Designing a minibinder against molybdenum cofactor guanylyltransferase

The surface covered by the starting binder is formed mainly by two helices and a neighbouring loop, where nonpolar side chains lie among charged and polar ones. It belongs to molybdenum cofactor guanylyltransferase from Cyanobacteriota, and the 63-residue binder meets it with strands and loops.

Target sequence: MLSGGESRRMGGDKALLPHPEGGTWLERSLRMLAQLEMPISLLSRHGAHLELAEELALELAPGSPMTALAEPPPWEGPLLALHRLMQQHPNEQLLLCPVDMPHLSLAALQTLLADAATGSPTRLHLAHDGERLQPLLGLYPSSPPIRAHLAAAVQRGERRLQSWLATLPCQAVPLDPRAIRNVNRPEPSQMA

Starting binder: MKNIEIEFLNSDYSEEFDVKKYRYRVIIDGEEYLFIVLDIDGKLLAIVKKDGKYLRLIVILIN

A model of the two together, with the target as the first chain:
């Protein structure tokens, strides 16, 4: 079973930016994930994000069950968020998705899902833009070995996602770099 | 001998995301499943549900 997630960012709220194709970045991402007909979990510390997800859940309910999860403090980055998601979803394949990819497409998600379906179910499958990994877009097996490995890293004080991933064999999945570009700062290109 | 029965139920199209969905009732040895076939840019995924709950994903490889 797959679930979507939101990239968490301290102090920033790009999730609520207007999208050229309608709604906010968060709303568009959730509506796109809902097309996959799979359960969706949104993890966020922001009440406004949780309220938006609850409203969408009522609108979209039968096709893609949507759960709004309030992230409790401390808010110490995406590695701790992933640990919490794995504890909520044991023995599932987690499709992790960040909100700061406003151009993400179903075609890109299909490529990622197809690669994972033909590979080992125990490997991590991470998006790659041709220059670097995009680890907040990926398939993470919430298997007992991976959960234990992550829990041990968190217990040792690790908080950096890339440092944890460097200790694991990961499959890089080439995706269209325009579809998976992070939009974290003002850019010369259109929003679309 | 395996007994497979397939019945087309309905289809719809999302203009916002350009995805076509085709829904089938599939009975395999007396067990009923819902197959939702997603056509995304000419590539197919099948979502398998049983009793209203997600069961698995099937990628259909077309070469």
């Amino acid at each position: 079973m797959l679930s979507g997630g939101e990239s968490r960012r301290m102090g920033g709220d790009k999730a609520l930016l207007p999208h050229p194709e309608g709604g906010t970045w968060l709303e568009r991402s959730l509506r796109m994930l809902a097309q996959l007909e799979m359960p969706i979990s949104l993890l966020s510390r922001h009440g406004a994000h949780l309220e938006l997800a609850e409203e969408l859940a009522l609108e979209l309910a039968p096709g893609s069950p949507m759960t709004a999860l309030a992230e409790p403090p401390p808010w110490e980055g995406p590695l701790l968020a992933l640990h919490r998601l794995m504890q909520q979803h044991p023995n599932e394949q987690l499709l992790l998705c960040p909100v700061d990819m406003p151009h993400l497409s179903l075609a890109a998600l299909q490529t990622l899902l197809a690669d994972a379906a033909t590979g080992s179910p125990t490997r991590l499958h991470l998006a790659h833009d041709g220059e670097r990994l995009q680890p907040l877009l990926g398939l993470y097996p919430s298997s007992p070995p991976i959960r234990a490995h992550l829990a041990a890293a968190v217990q040792r004080g690790e908080r950096r996602l890339q440092s944890w991933l460097a200790t694991l064999p990961c499959q890089a999945v080439p995706l269209d770099p325009r579809a998976i570009r992070n939009v974290n700062r003002p850019e010369p290109s259109q929003m679309a | 001998m395996k007994n497979i029965e397939i019945e087309f139920l309905n289809s719809d199209y999302s203009e916002e995301f350009d995805v076509k969905k085709y829904r089938y009732r599939v009975i395999i040895d007396g067990e009923e499943y819902l197959f939702i076939v997603l056509d995304i840019d000419g590539k197919l995924l099948a979502i398998v549900k049983k009793d209203g709950k997600y069961l698995r994903l099937i990628v259909i490889l077309i070469n």

All structures and binding outcomes here are predicted by computation, and none is an experimental observation. Each variant mutates the working design, meaning the best binder so far.

1. Binder loop residue Tyr54 rests against the target's Met38 and Pro39. What does Tyr54→Leu do? Result: The variant scores below the starting design and is dropped. Leucine reaches Met38 but not Pro39, and binder Leu45 loses target Gln110. The broader aromatic ring probably covers this target loop better.

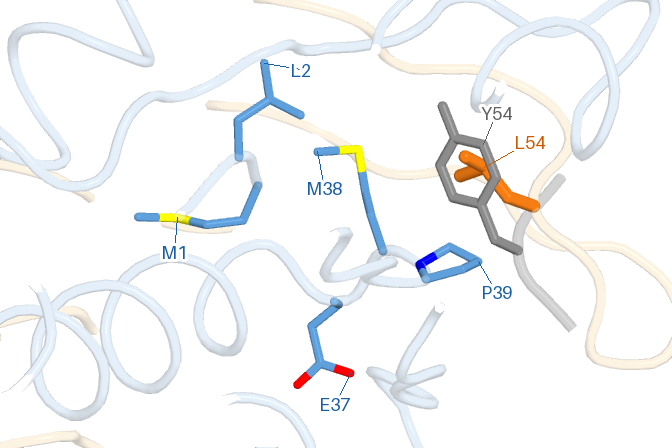
Tyr54→Leu near target Glu37, Met38 and Pro39, with the old side chain gray, the new one orange and target residues blue. Here and below, any dashes link polar atoms that lie close in one sampled model; the text counts only contacts that most of the models share.

2. In the binder's second strand, Lys21 hydrogen-bonds to target Gln35 and forms a salt bridge with Glu37. In its third, Ile40 touches target Leu106, Ala107 and Gln110. How do Lys21→Ala and Ile40→Trp fare together? Result: Computed binding falls sharply, and no reliable complex emerges. Lost polar bonds, crowding by tryptophan, or both could be responsible.

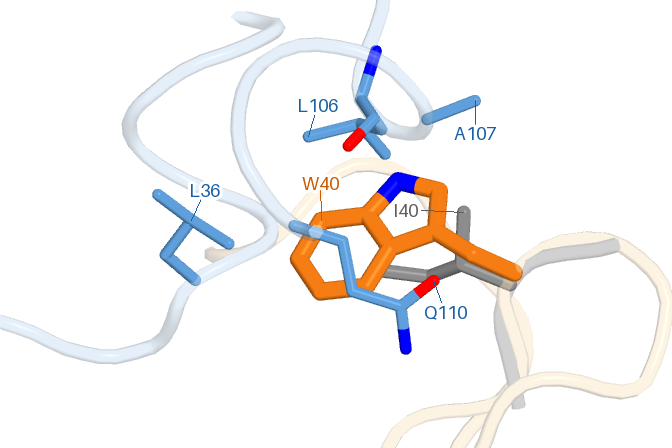
Ile40→Trp, overlaid on the earlier pose, near target Leu36, Leu106, Ala107 and Gln110.

3. Binder loop residue Phe17 lies against Arg28, Arg31, Met32 and Gln35 of a target helix, while fourth-strand Leu45 meets target Gln110. What follows from Phe17→Val with Leu45→Tyr? Result: The pair underperforms badly in silico. The binder cannot be placed with confidence, and this variant alone cannot separate the two effects.

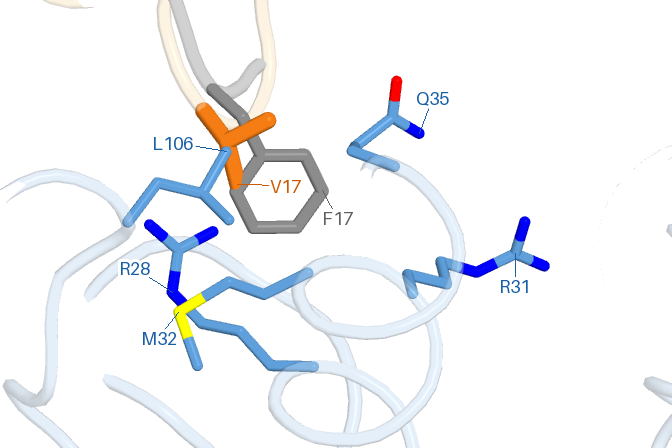
Phe17→Val beside target Arg28, Arg31, Met32 and Gln35.

4. Ser14, in the binder's first strand, only grazes target Gln35. Does Ser14→Asn matter? Result: It is predicted to strengthen binding and joins the working design. Asparagine makes fuller contact with Gln35, plausibly because it reaches farther while staying polar.

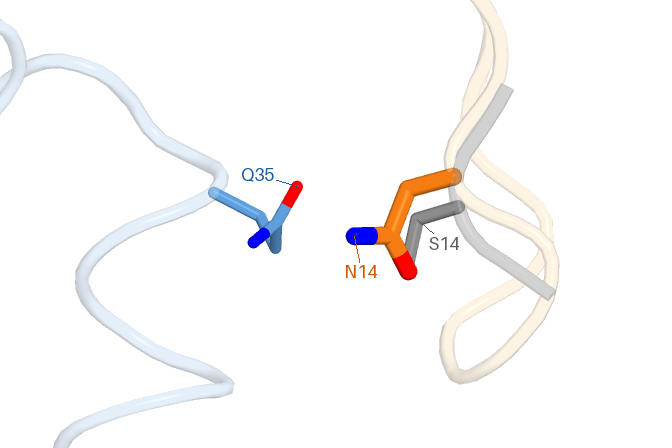
Ser14→Asn beside target Gln35.

5. Binder Phe17 covers the target helix around Met32, and third-strand Leu38 touches target Leu36. What happens with Phe17→Asp and Leu38→Trp? Result: This variant is far inferior by the score, with no dependable binding arrangement. Either a charge replacing the ring or extra bulk against Leu36 might explain it.

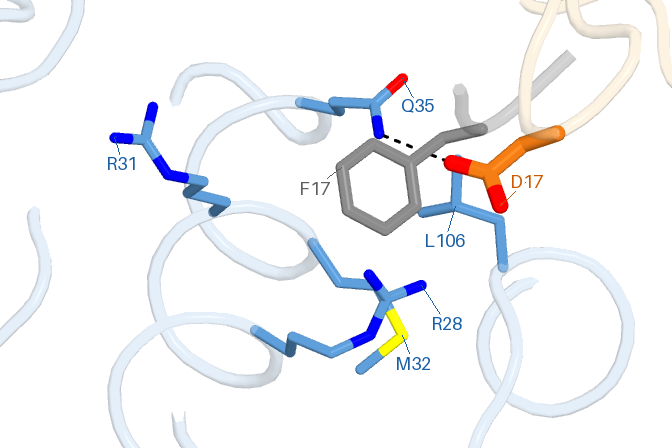
Phe17→Asp near target Arg28, Arg31, Met32 and Gln35.

6. Binder Leu45 leans on target Gln110. How does a small polar replacement, Leu45→Ser, compare? Result: Computed binding is about level, and leucine stays. Serine hydrogen-bonds to Gln110, binder Lys43 trades its packing there for a backbone hydrogen bond, and binder Ile40 gains contact with target Ala107 and Gln110. The gains and losses may cancel.

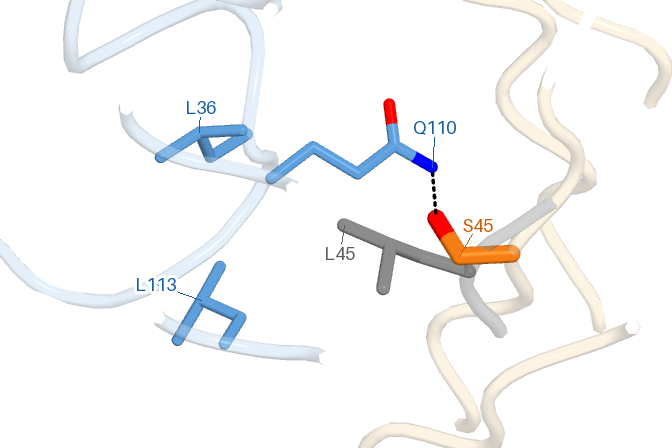
Leu45→Ser near target Leu36, Gln110 and Leu113.

7. The ring of binder Phe17 touches target Arg28 and Arg31, both positively charged. What does Phe17→Asp do alone? Result: It scores far below the working design and yields no trustworthy pose. A negative charge apparently cannot replace a broad surface against Met32 and the arginines' carbon chains. This mutation could account for variant 5 by itself.

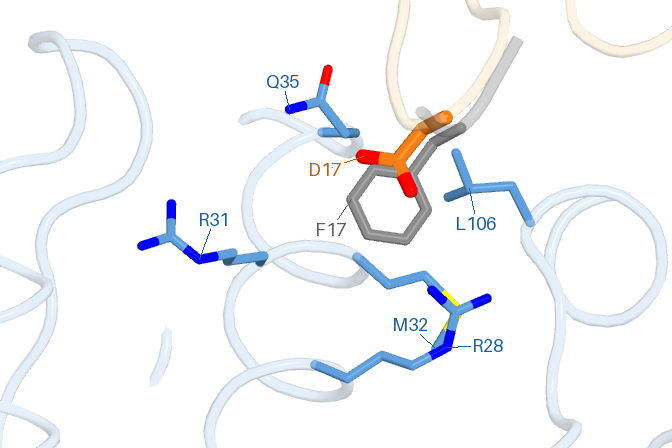
Phe17→Asp with target Arg28, Arg31, Met32, Gln35 and Leu106.

8. Binder Asn14 contacts target Gln35. What if Asn14→Leu puts a nonpolar group of similar size there? Result: The mutation is predicted to weaken binding greatly. Leucine still touches Gln35, and binder Phe17 and Ile40 gain contacts, but binder Val19 loses target Gln35 and binder Ile47 loses target Glu37 and Met38. A polar residue here may help the neighbouring strands sit properly.

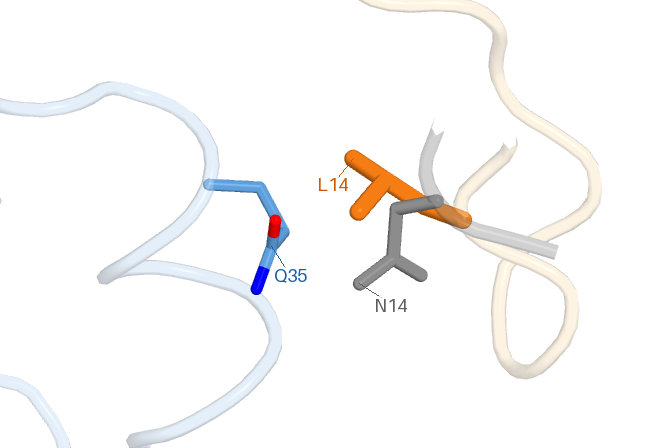
Asn14→Leu beside target Gln35.

9. Binder Phe17 spans the target helix from Arg28 to Gln35. How does Phe17→Val, smaller but still hydrophobic, do by itself? Result: Computed binding drops steeply, and the binder's position becomes uncertain. Valine is probably too short to cover the patch, which would suffice to explain variant 3.

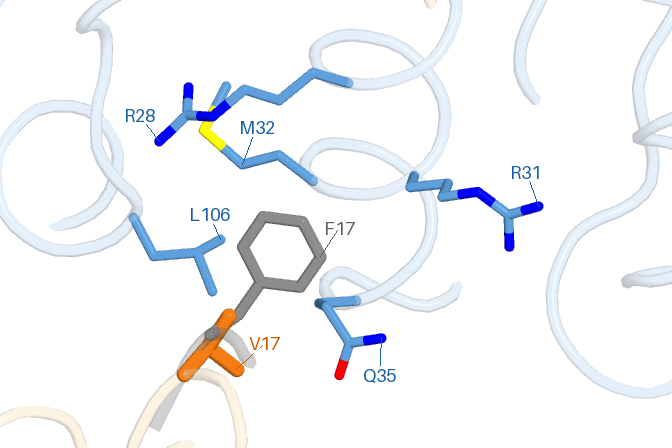
Phe17→Val with target Arg28, Arg31, Met32, Gln35 and Leu106.

10. Binder Asn14 and second-strand Val19 both touch target Gln35, and Val19 also meets target Leu106. What comes of Asn14→Glu with Val19→Ile? Result: The variant underperforms the working design in silico. Both positions keep their partners, but the binder shifts. Its Phe17 and Ile40 gain contacts, while its Ile47 and Lys49 lose target Glu37, breaking a salt bridge. That loss may matter, though neither mutation can be singled out.

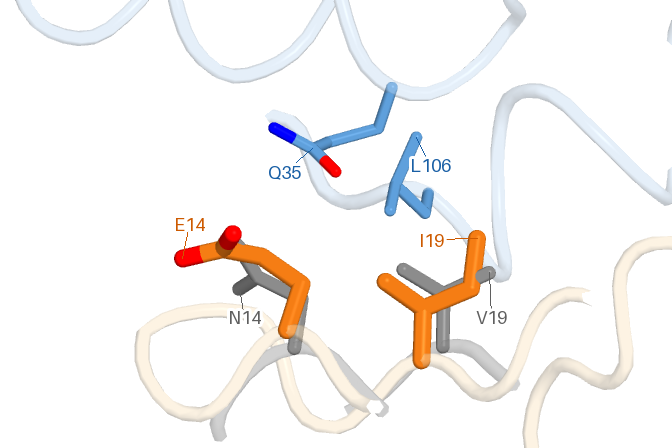
Asn14→Glu and Val19→Ile near target Gln35 and Leu106.

11. Binder loop residue Leu57 touches target Leu113, while Asn63, ending the fifth strand, has no steady partner. What do Leu57→Lys and Asn63→Ile do? Result: Computed binding goes up, and both enter the working design. In a shifted pose, Lys57 forms a salt bridge with target Glu92 and a backbone hydrogen bond with Gln93. Ile63 lies against target Leu96 and bonds backbone to backbone with Cys97 and Val99, although binder Lys49 loses target Glu37. Isoleucine favors strands, so new strand pairing is a plausible cause, but the credit belongs to the pair.

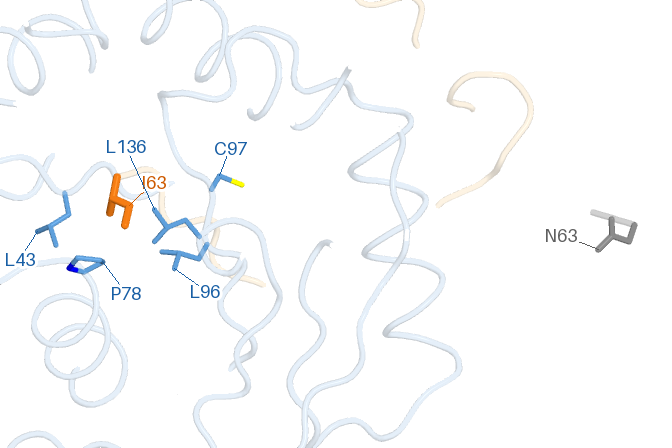
Asn63→Ile near target Leu43, Leu96 and Cys97, with the old binder overlaid on the new pose.

12. Binder loop residue Arg56 just brushes target Ala116 and Ala117. What is the effect of removing its side chain with Arg56→Gly? Result: The variant is superior by the score and becomes the working design. Glycine has no steady target contact, but binder Lys49 regains its salt bridge with target Glu37 and hydrogen-bonds to the backbone of Gly63. Binder Lys57 loses target Glu92, and binder Tyr54 loses a hydrogen bond to Glu37. Glycine's flexibility may let the adjoining strand settle.

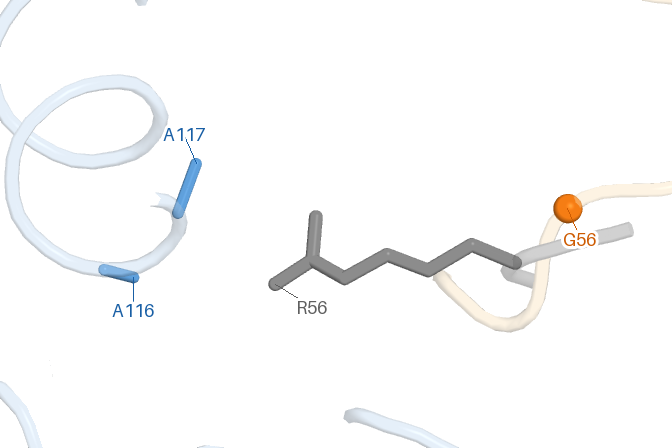
Arg56→Gly near target Ala116 and Ala117.

13. Binder Phe17 still lies over target Arg28, Arg31, Met32 and Gln35. How does Phe17→Thr fare? Result: A large loss of binding is predicted, with no convincing placement. Small, polar threonine presumably leaves much of that helix face uncovered.

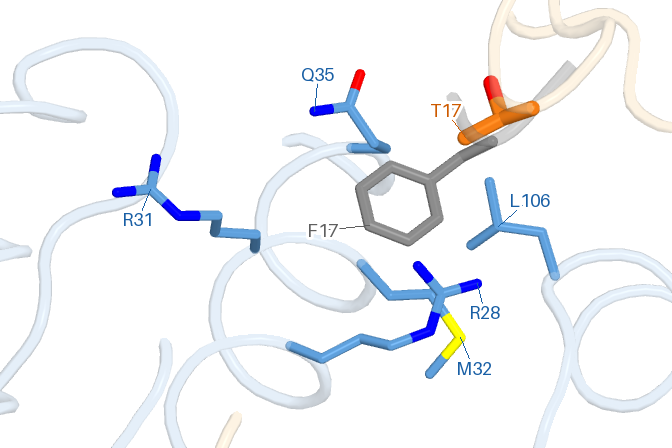
Phe17→Thr, overlaid on the earlier pose, near target Arg28, Arg31, Met32 and Gln35.

14. Leu44, in the binder's fourth strand, makes only glancing contact with target Gln110. What does Leu44→Val change? Result: The two designs score about alike, so leucine remains. Valine makes a backbone hydrogen bond to Gln110, an interaction that probably depends little on the binder's side chain.

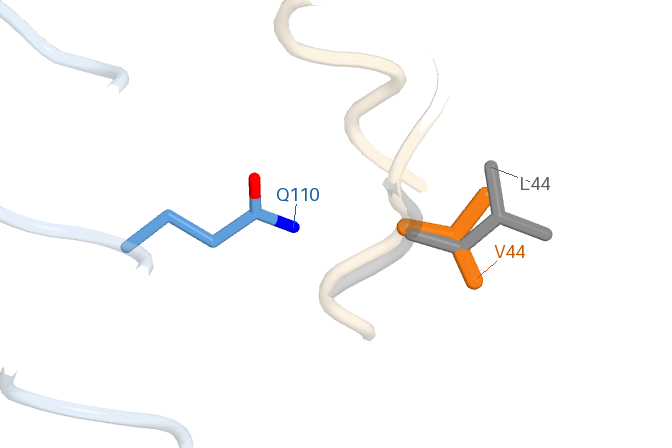
Leu44→Val beside target Gln110.

15. Asp12, in the binder's first strand, has no lasting target contact. What happens with Asp12→Ser? Result: Computed binding is essentially unchanged, and the mutation is not kept. Serine also finds no partner, which likely explains the indifference.

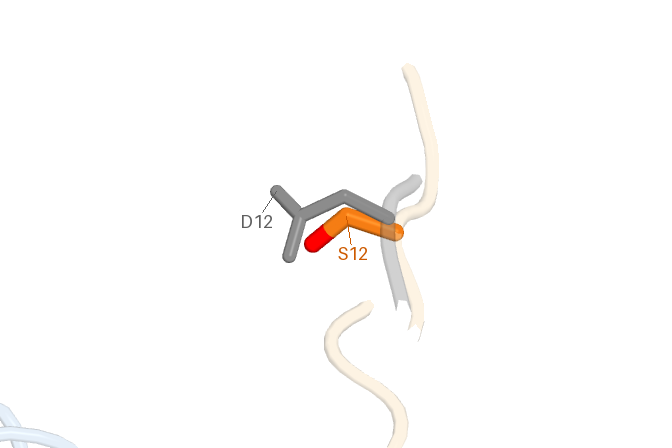
Asp12→Ser, with no target residue close enough to draw.

16. Binder Phe17 remains against the target helix around Met32. How does Phe17→Val do now that the binder carries Gly56, Lys57 and Ile63? Result: It again scores far below the working design, without a credible pose. The gains elsewhere apparently cannot make up for the missing ring.

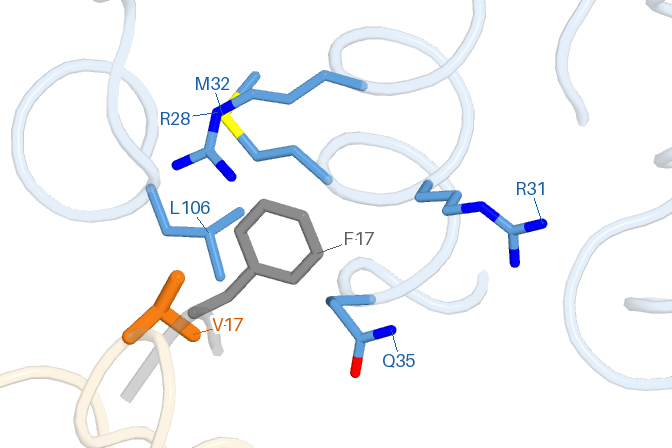
Phe17→Val, overlaid on the earlier pose, near target Arg28, Arg31, Met32 and Gln35.

The best design is variant 12, which carries Ser14→Asn, Arg56→Gly, Leu57→Lys and Asn63→Ile. It far outperforms the starting binder in silico, and its interface is predicted with confidence.

Final binder: MKNIEIEFLNSDYNEEFDVKKYRYRVIIDGEEYLFIVLDIDGKLLAIVKKDGKYLGKIVILII

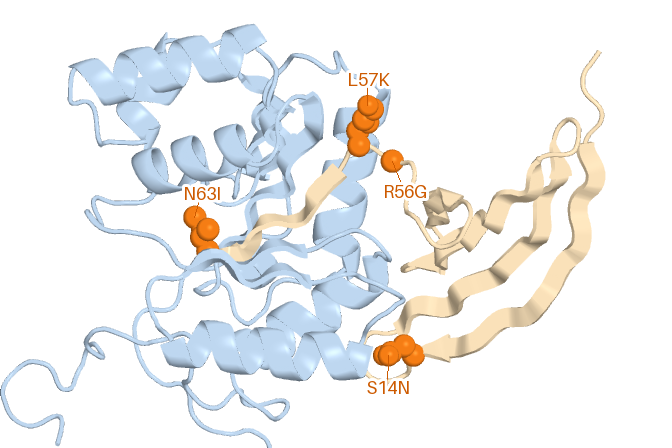
The final complex, with the target pale blue, the binder pale orange and side chains that differ from the start as orange spheres.

What does this target want from a binder? On its helices, the predictions favor a large aromatic side chain at binder position 17, where valine, threonine and aspartate all do far worse than phenylalanine. They also favor neutral, polar Asn14 beside target Gln35. Binder Val19, Leu38 and Ile40 supply nonpolar contact nearby. Along the target loop, binder Lys21 and Lys49 pair with Glu37, and the ring of binder Tyr54 covers Met38 and Pro39.

The favored design also has a flexible Gly56 leading through Lys57 into a hydrophobic strand, Ile58 to Ile63. In the model, its backbone pairs with target Pro39 to Leu43 on one side and Gln93 to Val99 on the other, while its side chains meet target residues including Leu30, Leu33, Leu85 and Leu96. The mutations tried at binder positions 12 and 44, and serine at 45, make little computed difference. The predictions argue against shrinking Phe17, placing leucine at 14 or 54, and combining alanine at 21 with tryptophan at 40.